User: The target is a bacterial ABM domain-containing protein: MASSLFRTRESPWTRRGPHRGCSTLSWNPHDRSGYSRGGLRHVGRYEGVTMLAMWVKVRVKPQLRQRFLEAIEVDALGSERDEPGCLRFNVLQDERDENVYYFYEVYEDQAALEAHRTMPHYAVWRAAADTLDGPAEATRCKTVFPAGRAYWAKP

The starting binder is a nanobody: EVQLVESGGGLVQPGGSLRLSCAASGRISSINYMGWYRQAPGKGRELVAGISSDGRGFGYADSVKGRFTISRDNAKNTLYLQMNSLRPEDTAVYYCAFLNIDRSGGRTSQNTYWGQGTLVTVSS

Computed backbone of the complex, before any changes:
């Protein structure tokens, strides 16, 4: 019996209430004064600056390691090749415990992460859940350094 | 270059059944994965069910477990979806997806192909 054993440490995003968008910065999209050019408009300076990262820890069943690696390779290669919004997908093995792996995934934004979850390569990974010894542990992160989109852009 | 042809969609009353088929042809690698996806009007495409060529990997969306059954005939490279106990919320265009995985050239090459879709309408 296959079960949905993927557990994330991050709460389901769809179950949180809407953000209370109480920005105190004055933003007036209707300000169309006849003032000549040279006037600066206030623009939200924090939007679109940070990337969304997922840090995922998994433990594998040693006898199923090859099947695990084959499945995550499909997911990683497909994500970087076929998803413009998947900026990084790296798979790492813990040097102190060969049965522990980490996935370092970076997406342009939430929409990119949602798109990733609709992809056939992601479905291949999901179908390999029985290779895991316990649930996957995912932590949602935002990037801090390096700053700027140029570093994160794919070649 | 894999071509996919879906069939079996149509209009059915709630509680009814349909069987979808997806025939794959072309350069098919021994390692591959097939799946059914659906897209209702105004919504994103979602996974319904998938199955690997060796049968070891398979799964279903929670919304269809117990009602839908995925299967494949590897001799014909054909994927099936048996849909029972259909509900109005199952109304969507259903797409077949094929993920071809080729490791014969010393590097892993993988390509995803989509069918044109087949409409399933569940309505009184």
């Amino acid at each position: 019996m296959a079960s949905s054993l993927f557990r994330t440490r991050e709460s389901p995003w769809t179950r949180r209430g809407p953000h209370r968008g109480c920005s105190t910065l004055s933003w007036n999209p209707h300000d169309r004064s006849g003032y000549s050019r040279g006037g600066l408009r206030h623009v939200g300076r924090y939007e679109g600056v940070t990337m969304l990262a997922m840090w995922v820890k998994v433990r594998v069943k040693p006898q199923l390691r090859q099947r695990f690696l084959e499945a995550i390779e499909v997911d990683a290669l497909g994500s970087e090749r076929d998803e413009p919004g998947c900026l990084r997908f790296n798979v790492l093995q813990d040097e102190r415990d060969e049965n522990v792996y980490y996935f370092y995934e970076v997406y342009e934004d939430q929409a990119a992460l949602e798109a990733h979850r609709t992809m056939p390569h992601y479905a291949v990974w999901r179908a390999a859940a029985d290779t895991l010894d316990g649930p996957a542990e995912a932590t949602r992160c935002k990037t801090v350094f390096p700053a700027g989109r140029a570093y994160w852009a794919k070649p | 270059e894999v071509q996919l042809v879906e069939s079996g969609g149509g209009l059915v009353q709630p509680g009814g059944s349909l069987r979808l088929s997806c025939a794959a042809s072309g350069r098919i690698s021994s390692i591959n994965y097939m799946g059914w996806y659906r897209q209702a009007p105004g919504k994103g495409r979602e996974l319904v069910a998938g199955i690997s060529s060796d049968g070891r990997g398979f799964g279903y969306a929670d919304s269809v477990k117990g009602r839908f059954t995925i299967s494949r005939d590897n001799a014909k490279n054909t994927l099936y979806l048996q849909m029972n106990s259909l509900r109005p919320e199952d109304t969507a265009v259903y797409y077949c997806a094929f993920l071809n995985i080729d490791r014969s050239g010393g590097r892993t090459s993988q390509n995803t192909y989509w069918g044109q879709g087949t409409l399933v309408t569940v309505s009184s």

Where do they meet?

Reply: On a mostly helical target surface spanning E70 to D82 and T118 to A127. The binder's CDR3 loop reaches both stretches, while its Y33 in CDR1 and framework residues Y37, L47 and W114 meet the second. Numbering runs sequentially along each chain, without an antibody scheme. All structures and binding outcomes here are computed, not measured.

User: With the starting binder as the reference, what does Y33F + I101F do?

Reply: Binder Y33 rests against target A123, V124 and A127, and I101 in CDR3 against target V74. The design comes out behind in the prediction and has no reliable placement. The lost hydroxyl or the added bulk at 101 could be responsible.

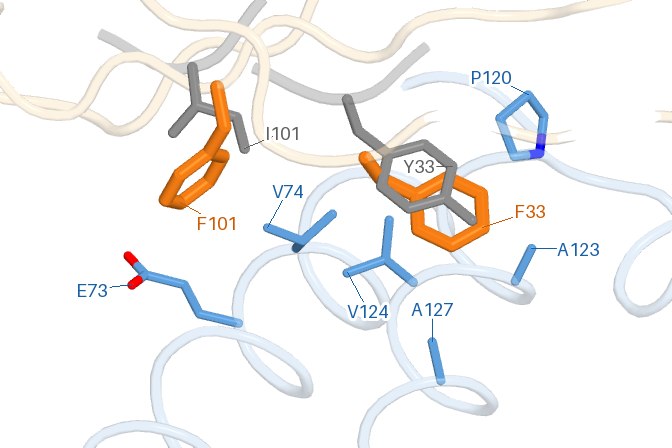
Y33F + I101F near target V74, A123, V124 and A127, with old side chains gray, new ones orange and target residues blue. The close-ups each come from a single predicted structure, whose polar contacts are dashed; only those that persist from model to model count as bonds in the text.

User: And L99I + I101V?

Reply: In CDR3, L99 contacts target H121, and I101 target V74. The modelled interface improves, making this the reference. I99 reaches target V74, P120 and H121, while V101 only grazes V74. Binder Y37 gains target M119, and Y33 loses target A123. Isoleucine's branching may suit this largely nonpolar patch, though neither replacement is tested alone.

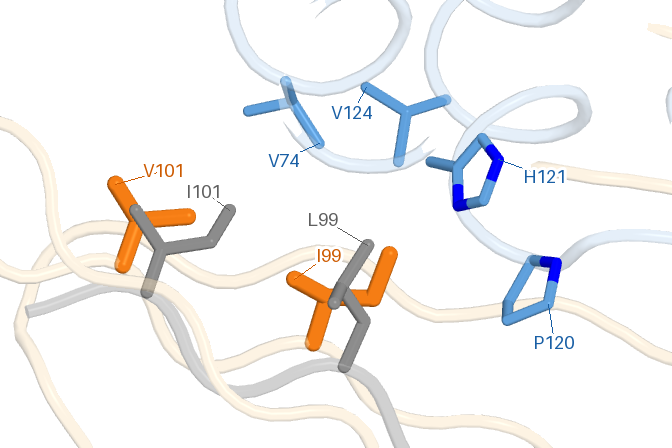
L99I + I101V with target V74, P120, H121 and V124.

User: What about A97I?

Reply: A97, at the base of CDR3, lies against target P120. The replacement is computed to be unfavorable and is dropped. Isoleucine meets the same proline, so the contacts offer no explanation; perhaps this pose leaves little room.

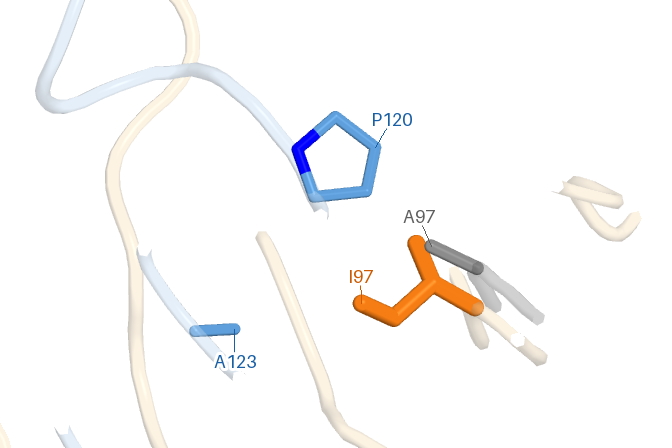
A97I with target P120 and A123.

User: What happens with G50F?

Reply: G50 in CDR2 brushes target A123 and A127. This design is far less likely to bind, by the model. F50 meets target V74, P120, H121 and V124, but with the binder docked differently, suggesting that the ring cannot fit the earlier arrangement.

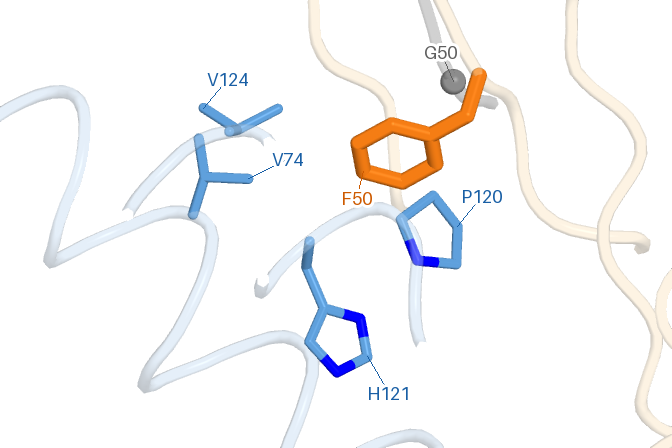
G50F with target V74, P120, H121 and V124, the old binder overlaid on the new pose.

User: How does I31D fare?

Reply: I31 in CDR1 has no stable contact with the target. The prediction is essentially unchanged, so the reference stays. Aspartate finds no partner either, which probably explains the tie.

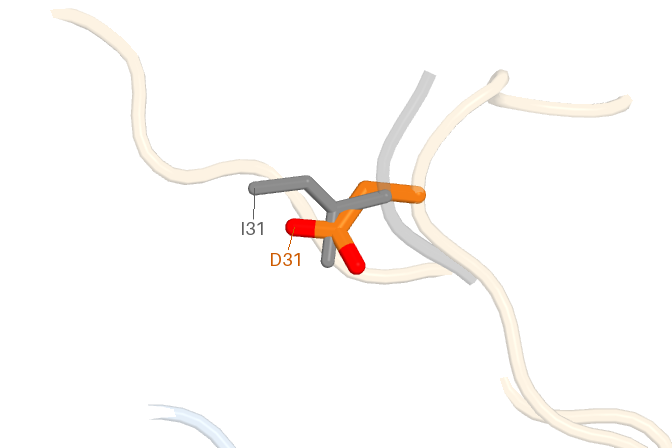
I31D, with no target residue close enough to draw.

User: And G57E + R103D?

Reply: G57 in CDR2 skims target R67, A127 and D130. R103 in CDR3 forms a salt bridge with target E73 and lies along target E70, hydrogen-bonding to its backbone. The modelled interface deteriorates sharply, and no dependable pose emerges. Aspartate facing two glutamates would plausibly be repelled, although G57E may contribute.

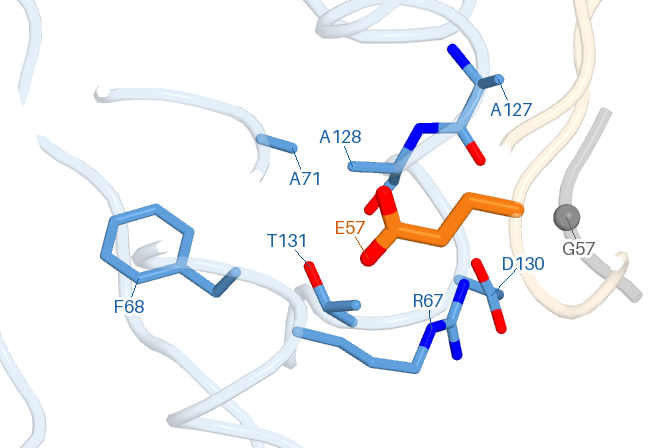
G57E overlaid on the earlier pose, near target R67, A127 and D130.

User: What does G57P do?

Reply: It replaces the same glycine, with its faint contacts to target R67, A127 and D130. The design comes out far ahead in the prediction and becomes the reference. Proline makes no lasting contact, but the binder shifts and its F58 settles against target A123, V124 and A127. Binder Y37 loses target M119, and Y60 loses a backbone hydrogen bond to target R126. Proline restricts the backbone, so it may shape CDR2 to present the neighboring ring.

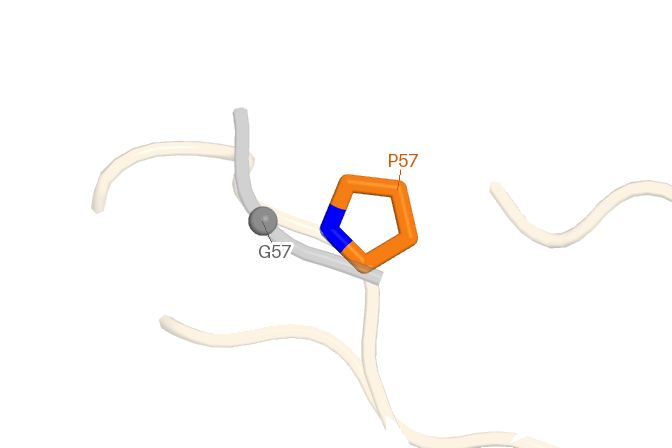
G57P, the old binder overlaid on the new pose, with no target residue in drawing range.

User: And A97I on this reference?

Reply: A97 now only grazes target P120. The replacement is computed to be favorable and is carried forward. I97 sits against P120, and binder Y37 gains hydrogen bonds to the backbone of target T118 and M119, while binder I99 loses target H121. The shifted pose has probably opened space for a side chain that was previously too large.

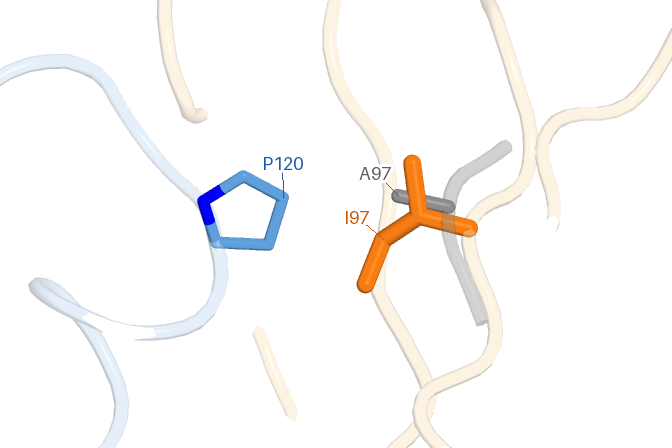
A97I with target P120.

User: What about S109R + N111E?

Reply: In CDR3, S109 has no consistent target contact, and N111 brushes target R81. The design comes out level in the prediction and is not kept. R109 finds no steady partner, while E111 forms a salt bridge with R81. The cost of taking those charges out of water may offset their attraction.

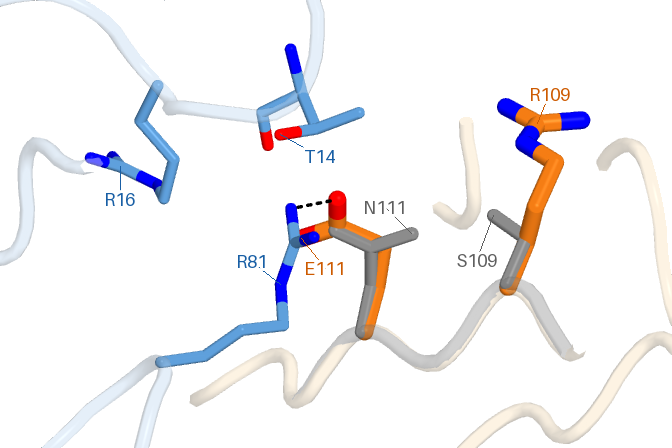
S109R + N111E with target T14, R16 and R81, the old binder overlaid on the new pose.

User: And S52T + S109R?

Reply: Neither S52 in CDR2 nor S109 steadily engages the target. The modelled interface is about as good as before, and the reference stands. Both new side chains also stay unengaged, presumably leaving little to gain or lose.

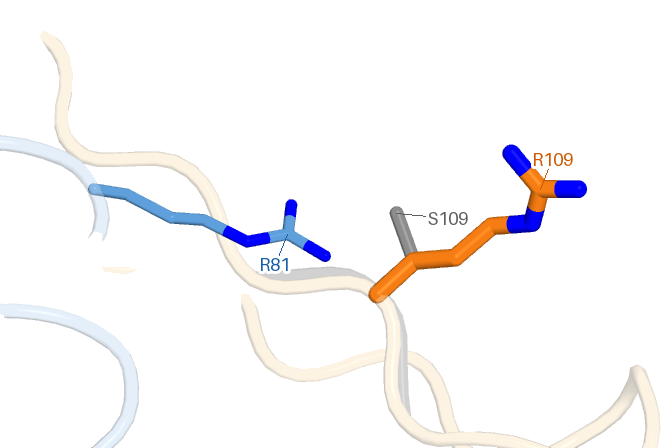
S109R with target R81.

User: How does N111E fare alone?

Reply: Binder N111 lightly contacts target R81. The replacement is computed to be neutral and is left out. The salt bridge to R81 appears again, with a shift in pose, so an extra charge pair need not bring a predicted benefit.

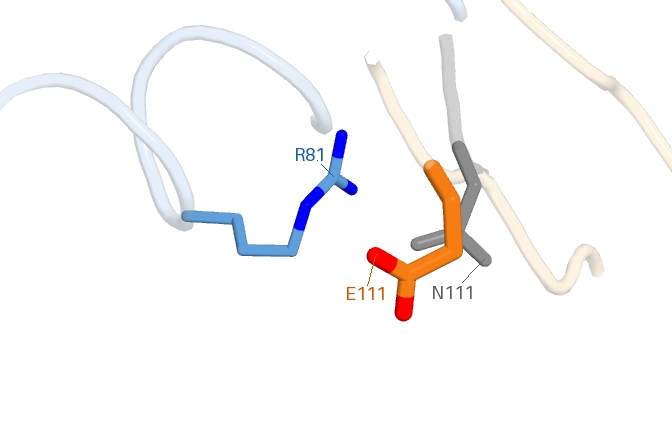
N111E with target R81.

User: What happens with V101G + T108A?

Reply: V101 skims target V74, while T108, also in CDR3, hydrogen-bonds to target E73 and nestles against E73 and L77. The design falls far behind in the prediction. The pose moves, G101 has no stable contact, and A108 only brushes those two residues. Losing threonine's hydrogen bond and packing is a likely cause, but glycine may also loosen the loop.

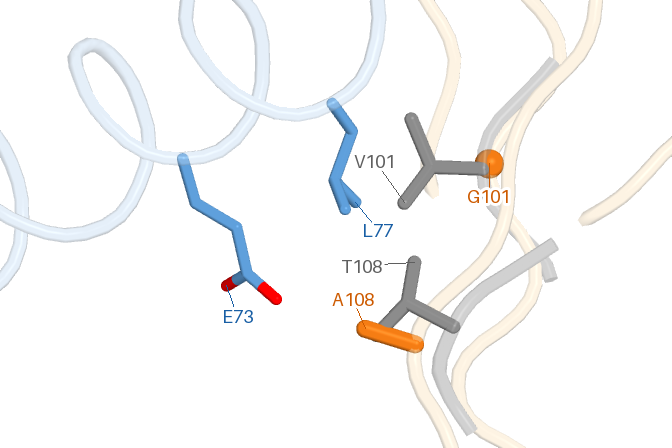
V101G + T108A with target E73 and L77, the old binder overlaid on the new pose.

User: And S52T alone?

Reply: Binder S52 has no regular target partner. The design is about as likely to bind as the reference, by the model, so serine stays. Threonine's extra methyl group apparently finds nothing to engage.

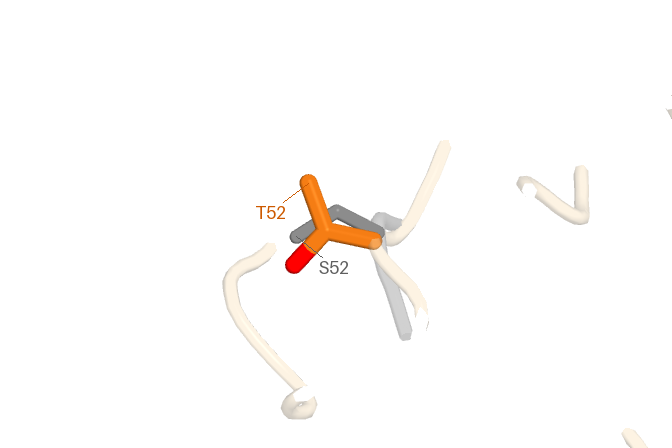
S52T, with no target residue near enough to show.

User: What does I31D + S109R do?

Reply: Neither old residue holds a steady target contact. The modelled interface improves, and this becomes the reference. R109 remains unengaged, D31 lies near the like-charged target E70, and binder R103 gains a hydrogen bond to E70's backbone. The replacements' own contacts do not explain the gain. Neither earns the credit alone, since each appears in earlier designs with no predicted change.

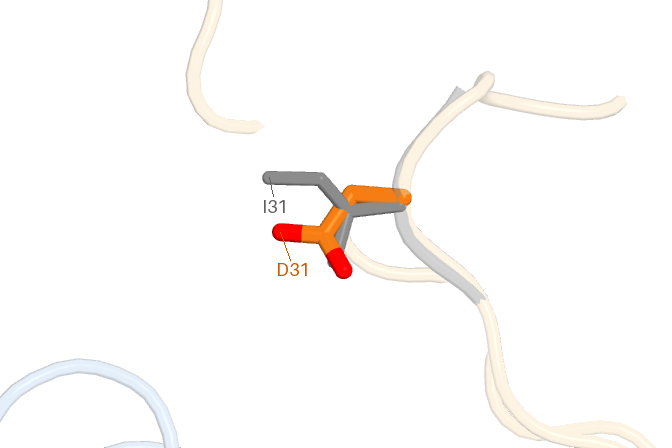
I31D, with no target residue within drawing distance.

User: And Y33D + F58L?

Reply: Binder Y33 now leans on target V74 and V124, and F58 covers target A123, V124 and A127. The pair is computed to be strongly unfavorable, and the binder cannot be placed with confidence. Removing both rings and putting a charge beside nonpolar residues probably disrupts the packing, though the two effects cannot be separated.

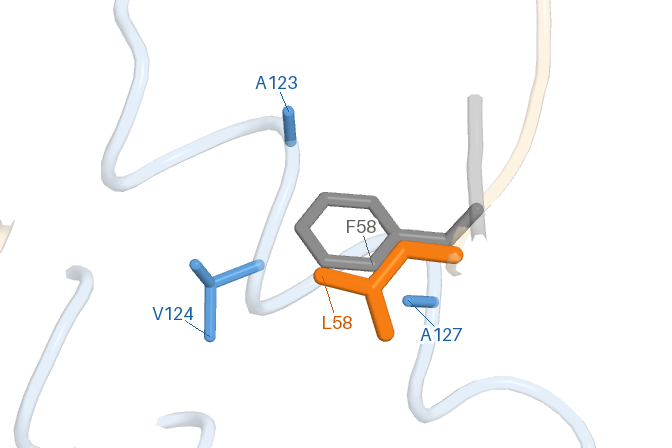
F58L overlaid on the earlier pose, with target A123, V124 and A127.

User: Which design is best overall?

Reply: The one carrying I31D + G57P + A97I + L99I + I101V + S109R. It is far more likely to bind than the start, by the model, and its interface is confidently predicted.

Its sequence is: EVQLVESGGGLVQPGGSLRLSCAASGRISSDNYMGWYRQAPGKGRELVAGISSDGRPFGYADSVKGRFTISRDNAKNTLYLQMNSLRPEDTAVYYCIFINVDRSGGRTRQNTYWGQGTLVTVSS

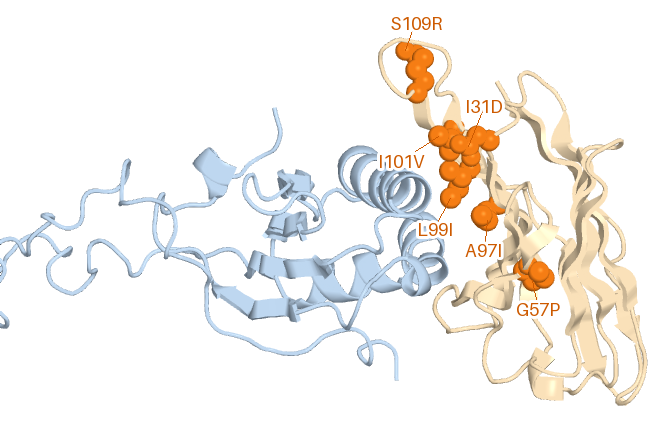
The whole final complex, with the target pale blue, the binder pale orange and side chains that differ from the start as orange spheres.

User: What does this target want from a binder?

Reply: The predictions favor nonpolar cover for target V74, P120, A123, V124 and A127. The binder supplies it through aromatic rings at 33, 37, 58 and 114 and branched side chains at 97 and 99, with Y37 also hydrogen-bonding to the target backbone. Proline at 57 is favored, and isoleucine at 97 helps only once that proline is present. Along target E70 to R81, the predictions favor keeping the binder's polar partners: positively charged R103 and hydroxyl-bearing T108 for target E73, and Q110 for hydrogen bonds with target V74 and R81.

They disfavor a bulky ring at binder position 50 and the paired changes that put phenylalanines at 33 and 101, place acids at 57 and 103, trim 101 and 108, or remove the rings at 33 and 58. An added salt bridge to target R81 brings no predicted advantage.